# Antibody replacements against an HMA domain

The target is a heavy-metal-associated (HMA) domain-containing protein from Methylobacteriaceae, possibly just one domain of it. The site spans exposed strands and neighboring helices.

Target sequence: MVRYKVEKMGCGGCAKGVTRAVLGVEPEARVDIDLGAKLVTVSGAGGPAERIARAITAAGYPAEPLPAAA

Starting antibody Fv: VH: QVQLVESGGGVVRPGRSLRLSCAASGFTFSEYSMNWVRQAPGKGLEWVAYISSLSDPIYYRDSVKGRFTISRDDSKNTLYLQMNSLRTEDTAVYYCARLRSIIIYSKDNDDDDDVWGLGTTVTVSS VL: DIVMTQSPLSLSVTPGEPASISCRSSQSLDEDDDFDLLDWYLQKPGHSPQLLIYLASNRASGVPDRFSGSGSGTEYTLKISRVEAEDVGVYYCMQHWEYPLTFGQGTKLEIK

Folding the sequences together gives this model.
């Protein structure tokens, strides 16, 4: 489970674009979007967090992986 | 069992303050964004305020900006609403709510449903 | 702000008969018809709201299959295929498209 801060995710359309980007590289993942926090949580991904961050960024939404919770 | 319990409602005159509390149990409170939603007597539901699981950002409906402050204390599993300069139109039942986020999942076993408290009543009258 | 307009505001139904509630948004709640950021709630008398339908058409956990949601863009519908006594209460639509989150006015459902 990795969380990504996506500052440009301002509305539902952005949330859909981010979701498509994640599922494009990790089709079995669970995508949880808190639109208010601009936060994307991805669970069940088999690949590295950086691949997901690049996919979201390539879709037009610069994404930063957050550190794992303490 | 997942639970939210509000307290701190009461009857006050216009211009006074109240502080609402919402005690959370049965889930990891610090992982969830939280909301206050209110309902005036005989009226519909009205969203009031949001606070991120990271405590920032915070959003308010326009009619309460500058008067109400939402906050959280994750060490106490408690959400707060400080209500200053109360007006008669703020009279309502106030609900603490953990609203379901936008979850997209190809499999059918999602269990992150909404959680609502029972509400606490605020009456602002002269 | 996105304005949510429900119709009808009041509904009286004979038990076992269908019911239909409409919700219109002042702007679109989808772009590609994948998911619509529109939820439905029921508030039974004396209770807090409970989630019925999320993302326009998905039933929340424990919600009977006689409840269904449909629609896209600015027009959404909640249907109850056979109304039962426990369905009495006020139904609200709510949009997640942007803050502030906004609800419809509510539709009160009563048994005839």
């Amino acid at each position: 489970m990795v969380r990504y801060k996506v500052e440009k995710m301002g509305c539902g359309g952005c949330a859909k674009g981010v979701t498509r980007a994640v599922l494009g590289v990790e089709p079995e993942a669970r995508v949880d979007i808190d639109l208010g926090a601009k936060l994307v949580t991805v669970s069940g991904a088999g690949g590295p967090a950086e691949r997901i961050a690049r996919a979201i960024t390539a879709a037009g939404y610069p994404a930063e992986p957050l550190p794992a919770a303490a | 069992q997942v639970q939210l319990v509000e307290s701190g409602g009461g009857v006050v005159r216009p211009g006074r303050s109240l502080r609402l509390s919402c005690a959370a149990s049965g889930f990891t409170f610090s992982e969830y964004s939280m909301n206050w939603v209110r309902q005036a007597p005989g009226k519909g539901l009205e969203w009031v305020a949001y606070i991120s699981s990271l405590s920032d950002p915070i959003y308010y409906r326009d009619s309460v900006k500058g008067r109400f402050t939402i906050s959280r204390d994750d060490s106490k599993n408690t959400l707060y609403l400080q209500m200053n300069s109360l007006r008669t139109e703020d009279t309502a039942v106030y609900y603490c709510a953990r609203l379901r986020s936008i979850i997209i999942y190809s499999k059918d076993n999602d269990d992150d449903d909404d959680v609502w408290g029972l509400g606490t009543t605020v009456t602002v009258s002269s | 702000d996105i304005v949510m307009t429900q119709s009808p505001l009041s509904l009286s139904v004979t038990p076992g008969e269908p019911a239909s509630i409409s919700c219109r948004s002042s702007q679109s709640l989808d772009e590609d018809d994948d998911f619509d950021l529109l939820d439905w709630y029921l508030q039974k008398p004396g209770h807090s709201p409970q989630l019925l339908i999320y993302l326009a058409s998905n039933r929340a956990s424990g919600v009977p299959d006689r409840f269904s949601g449909s629609g896209s863009g600015t027009e959404y519908t909640l249907k109850i295929s056979r109304v039962e006594a426990e369905d009495v209460g006020v139904y609200y639509c709510m949009q997640h498209w942007e803050y502030p989150l906004t609800f419809g006015q509510g539709t009160k459902l009563e048994i005839k």

Every structure and outcome here reflects a computational prediction of the interface, and none is a laboratory measurement. Antibody residues are marked heavy or light and numbered sequentially along each chain.

Initially, CDR-H3 lies along target Arg30 through Ile33, CDR-H2 covers target Gly36 and Ala37, and the light chain meets the helix around target Gly12 and Lys16. Each mutant is compared with the parent sequence, the best design so far.

## Heavy Ile102 to Asn and Ile103 to Phe

Replacing heavy Ile102 with Asn and Ile103 with Phe is predicted to be tolerated, without gain, so the parent sequence stays. Asn keeps the backbone hydrogen bond to target Ile33, while position 103 moves from target Arg30 and Asp32 to Thr19 and Ile33. These new contacts may offset a lost backbone bond to target Val31.

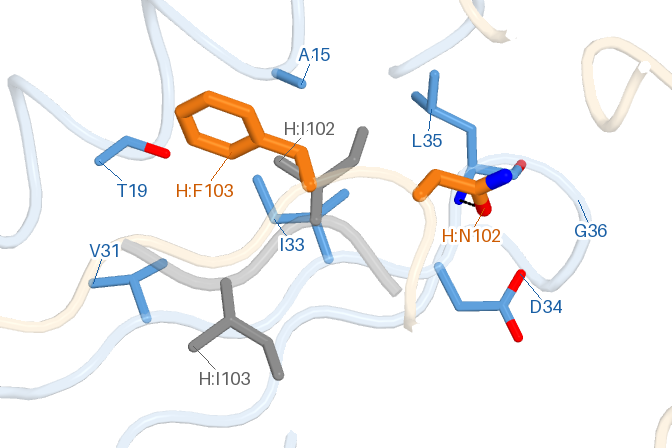
Heavy Ile102 to Asn and Ile103 to Phe, with old side chains gray, new ones orange, and target residues, including Thr19 and Ile33, blue. The close-ups each come from a single predicted structure, whose polar contacts are dashed; a bond that most other predictions lack is treated as absent in the text.

## Heavy Ser52 to Asp and Asp56 to Leu

The mutant combining heavy Ser52 to Asp and Asp56 to Leu is predicted to bind worse. The serine only grazes target Ala37, and the original aspartate has no stable partner. The mutant cannot be placed reliably, leaving the cause unclear.

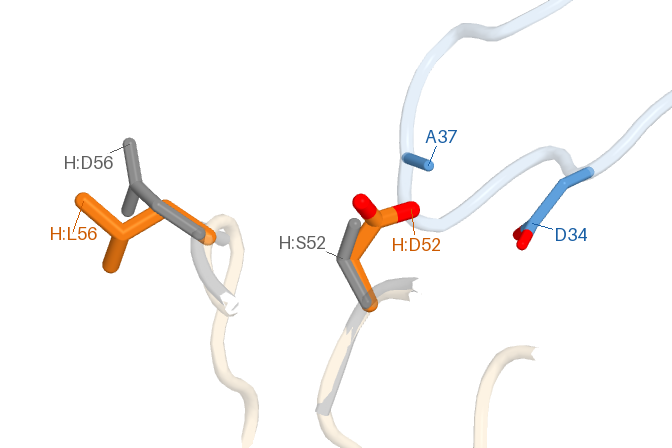
Heavy Ser52 to Asp and Asp56 to Leu, overlaid on the earlier pose near target Asp34 and Ala37.

## Heavy Pro57 to Tyr

With heavy Pro57 to Tyr, the modelled interface improves. Proline touches only target Ala37, whereas tyrosine lies across Gly36, Ala37 and Lys38 and hydrogen-bonds to Glu7. Its broad ring and hydroxyl tip seem suited to covering small residues while reaching an acid. Heavy Asp56 also gains a salt bridge to target Lys5. This mutant becomes the parent sequence.

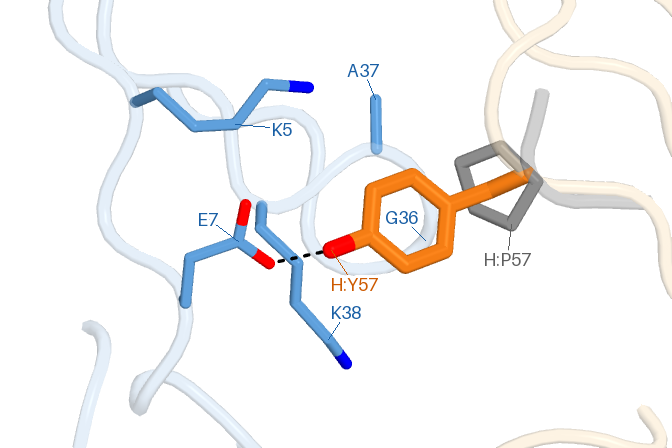
Heavy Pro57 to Tyr beside target Glu7, Gly36, Ala37 and Lys38.

## Heavy Ile104 to Val

Heavy Ile104 to Val leaves predicted binding about the same and is not kept. Both residues rest against target Thr19, so the extra carbon appears dispensable. Valine also restores a backbone bond to target Val31, present at the start but absent in the parent sequence.

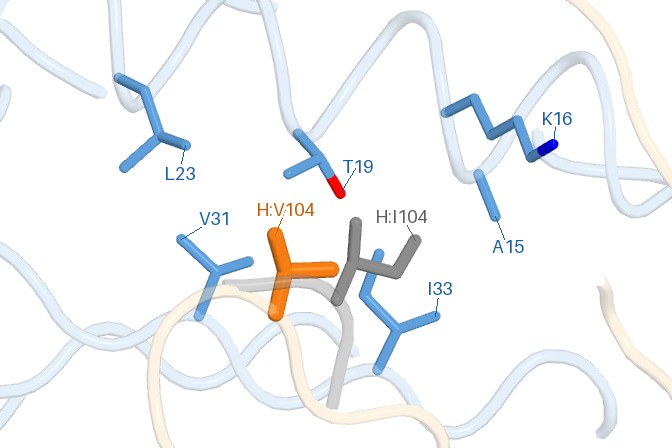
Heavy Ile104 to Val near target Thr19 and Val31.

## Heavy Asp56 to Tyr

Heavy Asp56 to Tyr is predicted to be severely damaging. The salt bridge to target Lys5 disappears and the neutral ring finds no lasting contact, suggesting that charge matters more than bulk here.

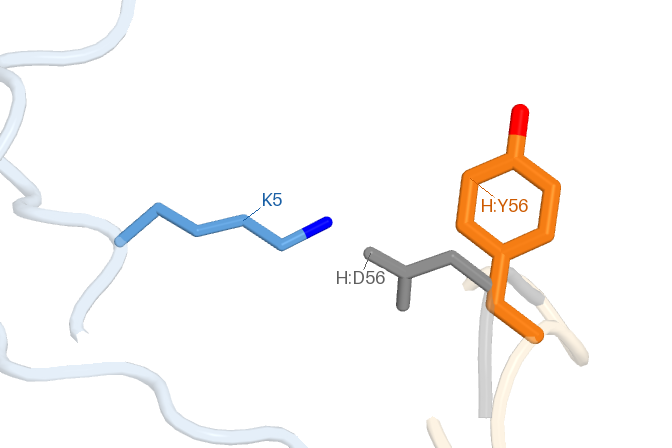
Heavy Asp56 to Tyr with target Lys5.

## Heavy Tyr105 to Trp and light Tyr99 to His

The modelled interface deteriorates with heavy Tyr105 to Trp and light Tyr99 to His. Tryptophan preserves contact with target Leu23, but the smaller histidine scarcely reaches target Gly36. Heavy Ser101 also loses its hydrogen bond to target Asp32. Either replacement could be responsible.

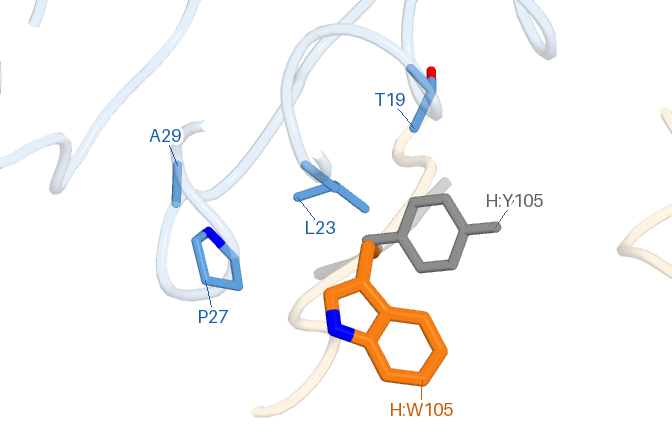
Heavy Tyr105 to Trp near target Leu23 and Ala29.

## Heavy Ser33 to His and Tyr57 to Gly

Together, heavy Ser33 to His and Tyr57 to Gly make predicted binding far worse. Histidine retains serine's hydrogen bond to target Asp34, but glycine gives up the bond to target Glu7 and nearly all the ring's packing. Losing the ring is the likelier cause, though it is not tested alone.

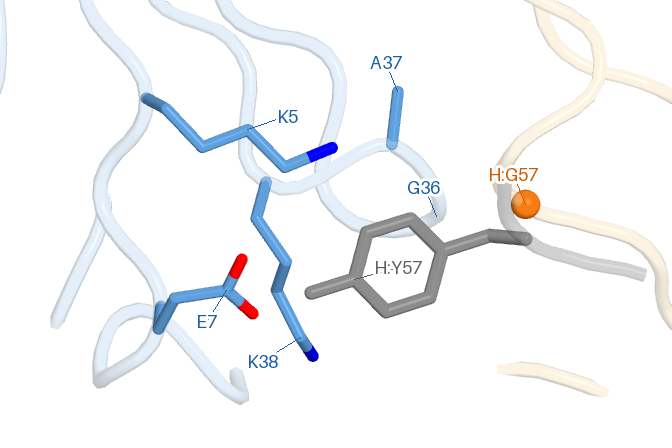
Heavy Tyr57 to Gly beside target Glu7, Gly36 and Lys38.

## Heavy Tyr59 to Arg

The heavy Tyr59 to Arg mutant is predicted to bind worse. Arginine keeps both the packing and the hydrogen bond at target Gly36, but brings a positive charge near target Lys38. Repulsion is a plausible explanation.

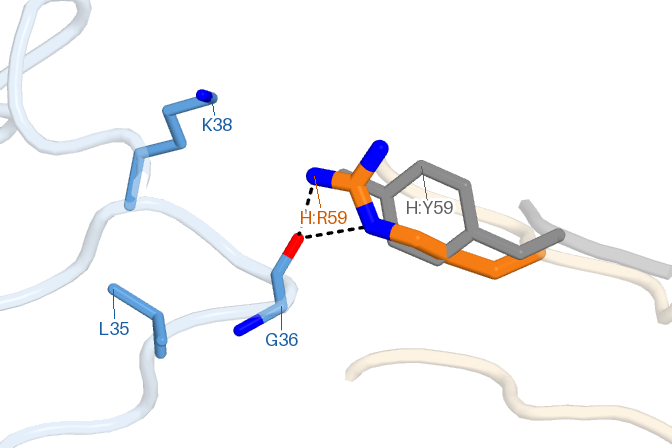
Heavy Tyr59 to Arg near target Gly36 and Lys38.

## Heavy Ile104 to Met and Asp110 to Gly

Heavy Ile104 to Met with Asp110 to Gly is predicted to be tolerated, and the parent sequence stands. Methionine maintains contact with target Thr19 and makes the backbone bond to Val31, while glycine drops a salt bridge to target Arg30. That bridge may be dispensable, or the effects may cancel.

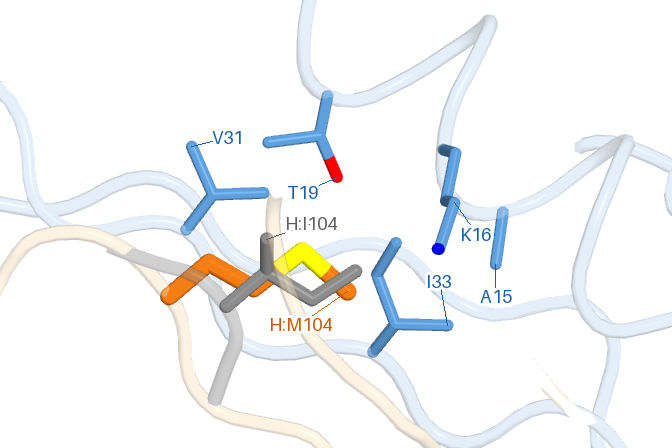
Heavy Ile104 to Met near target Thr19 and Val31.

## Heavy Ile104 to Val and Ser106 to Lys

Pairing heavy Ile104 to Val with Ser106 to Lys is predicted to be highly advantageous. Serine only brushes target Arg30, whereas the long, positive lysine forms a salt bridge with target Glu28. Valine again contacts target Thr19 and Val31. Since valine alone changes little, lysine probably supplies the gain, perhaps with its help. Both replacements carry forward.

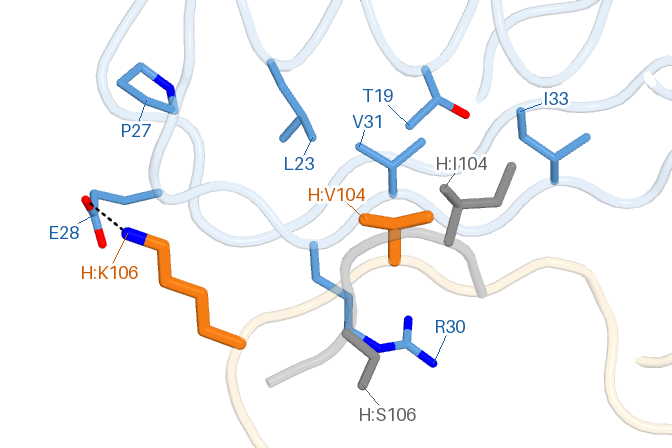
Heavy Ile104 to Val and Ser106 to Lys with target Thr19, Glu28 and Val31.

## Heavy Tyr57 to Arg and Ile103 to Leu

With heavy Tyr57 to Arg and Ile103 to Leu, the modelled interface deteriorates sharply. Arginine pairs with target Glu7 but sits close to the positive Lys5 and Lys38. Leucine leaves target Arg30 and Asp32 for Ala15, Lys16 and Ile33, and heavy Ser101 and Val104 lose their hydrogen bonds. Repulsion and a displaced loop may both contribute.

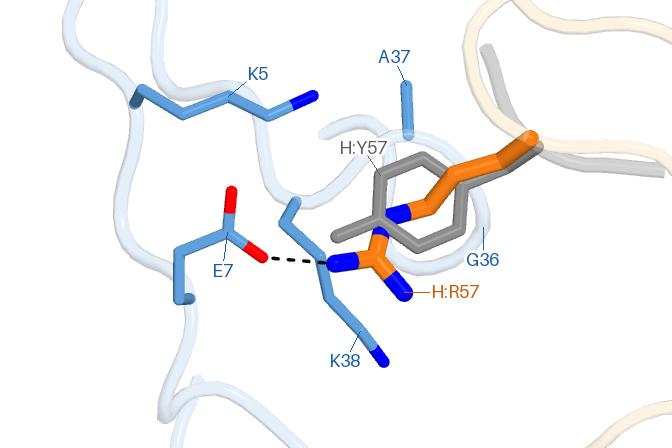
Heavy Tyr57 to Arg among target Lys5, Glu7 and Lys38.

## Heavy Ile103 to Phe and Val104 to Ile

The mutant carrying heavy Ile103 to Phe and Val104 to Ile is predicted to bind far worse. Packing against target Thr19, Arg30 and Asp32 fades, along with the backbone bond to Val31. Both residues are tolerated in earlier backgrounds, so their bulk may be a problem only in this version of the loop.

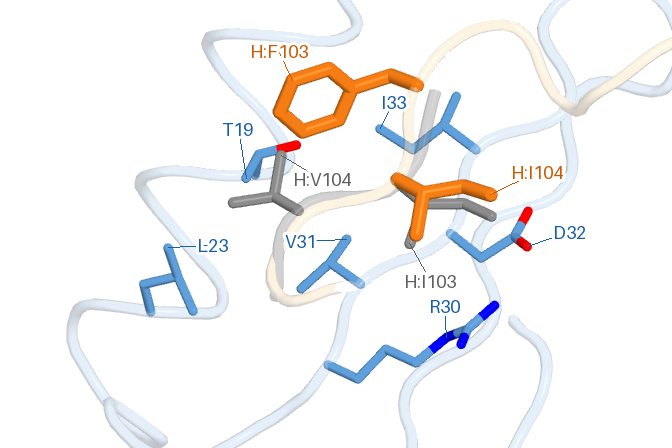
Heavy Ile103 to Phe and Val104 to Ile near target Arg30, Val31 and Asp32.

## Heavy Asp56 to Tyr and light Asp34 to Glu

Combining heavy Asp56 to Tyr with light Asp34 to Glu is predicted to be very damaging. Their salt bridges to target Lys5 and Arg20, respectively, vanish. The heavy replacement is already costly alone, so glutamate's share is uncertain.

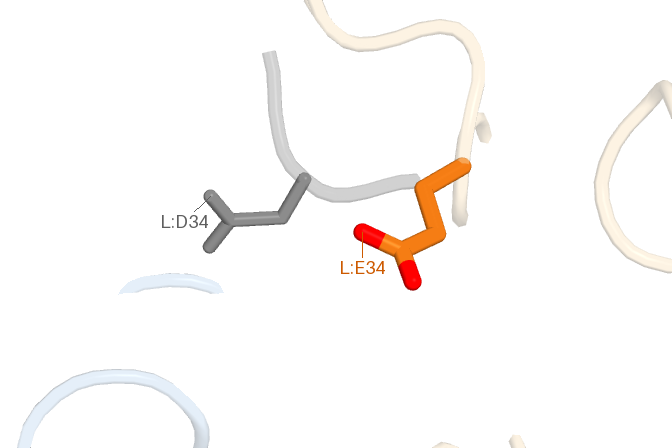
Light Asp34 to Glu, with the old antibody overlaid on the new pose and no target residue close enough to draw.

## Heavy Tyr57 to Asn and Ile103 to Thr

Predicted binding weakens with heavy Tyr57 to Asn and Ile103 to Thr. Asparagine hydrogen-bonds to target Lys5 but loses Glu7 and Lys38. Threonine gains a hydrogen bond to target Asp32 as heavy Ser101 loses its own. The new polar contacts apparently do not repay the reduced packing.

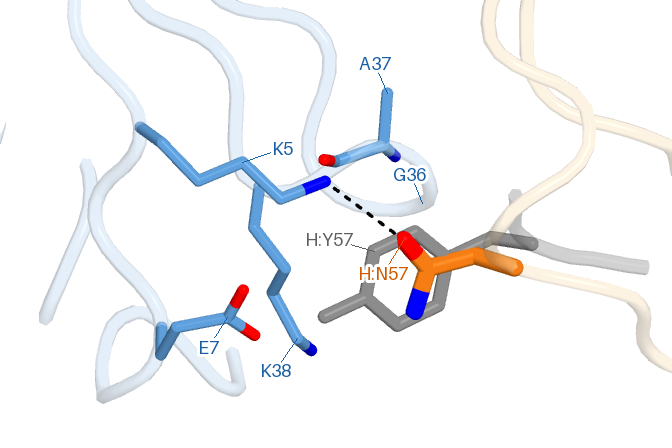
Heavy Tyr57 to Asn near target Lys5, Glu7 and Ala37.

## Heavy Tyr105 to Ser

Heavy Tyr105 to Ser is predicted to be tolerated, but offers no advantage and is not kept. Contact with target Ala29 goes while that with Arg30 remains, suggesting the ring adds little.

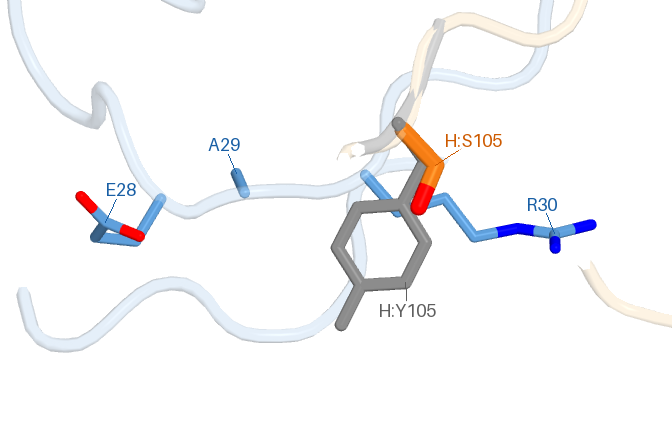
Heavy Tyr105 to Ser beside target Ala29 and Arg30.

## Light Trp97 to Gln

The light Trp97 to Gln mutant is predicted to bind better and is kept. Tryptophan lies against target Cys11, Gly12 and Gly13, with a backbone bond to Gly12, while glutamine has no persistent contact. Heavy Ile102 gains packing against target Leu35, and light Asp32 loses a salt bridge to target Arg20. These contacts do not readily explain the improvement.

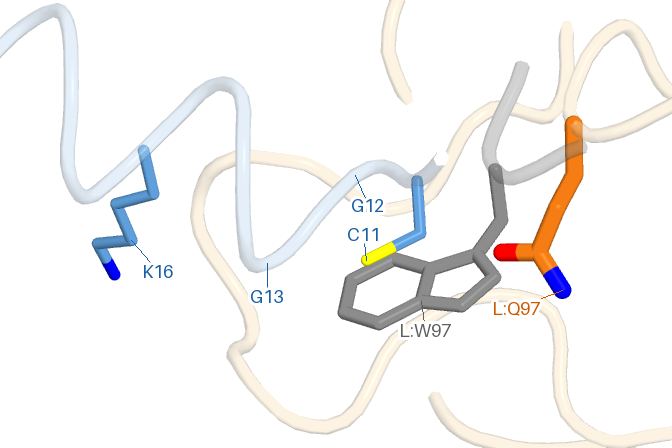
Light Trp97 to Gln near target Cys11, Gly12 and Gly13.

## Heavy Pro57 to Tyr, Ile104 to Val and Ser106 to Lys with light Trp97 to Gln

The best design carries these four replacements and is predicted to bind far better than the start, with a confidently modelled interface.

Final sequence: VH: QVQLVESGGGVVRPGRSLRLSCAASGFTFSEYSMNWVRQAPGKGLEWVAYISSLSDYIYYRDSVKGRFTISRDDSKNTLYLQMNSLRTEDTAVYYCARLRSIIVYKKDNDDDDDVWGLGTTVTVSS VL: DIVMTQSPLSLSVTPGEPASISCRSSQSLDEDDDFDLLDWYLQKPGHSPQLLIYLASNRASGVPDRFSGSGSGTEYTLKISRVEAEDVGVYYCMQHQEYPLTFGQGTKLEIK

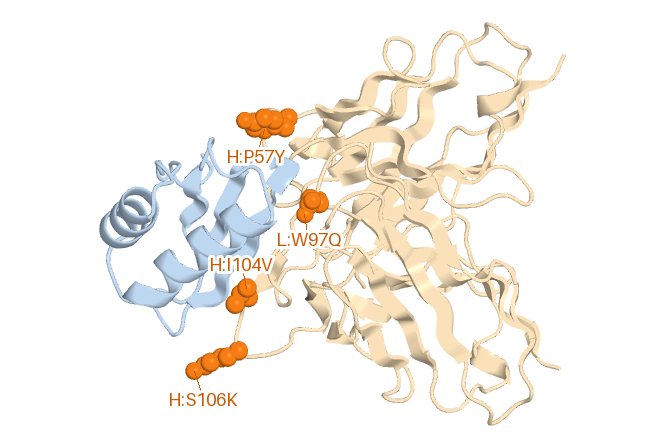
The final complex, with the target pale blue, the antibody pale orange and the replaced side chains as orange spheres.

## What this target wants

In CDR-H2, the predictions favor an acid at heavy 56 facing target Lys5, and tyrosines at heavy 57 and 59 over the patch around target Gly36. Heavy Ser33 and Tyr50 supply hydrogen bonds to target Asp34.

In CDR-H3, they favor backbone pairing with target Val31 and Ile33, isoleucine at heavy 103, an aliphatic residue such as valine at heavy 104, and lysine at heavy 106 for target Glu28. Heavy Asp112 pairs with target Arg30, while light Asp32, Asp34 and Phe35 meet target Lys16. Neither heavy 105 nor light 97 appears to need a ring.

The predictions argue against removing the acid at heavy 56, placing positive charge near target Lys5 or Lys38, and, on evidence from paired replacements only, shrinking heavy Tyr57 or enlarging heavy 103 and 104 together.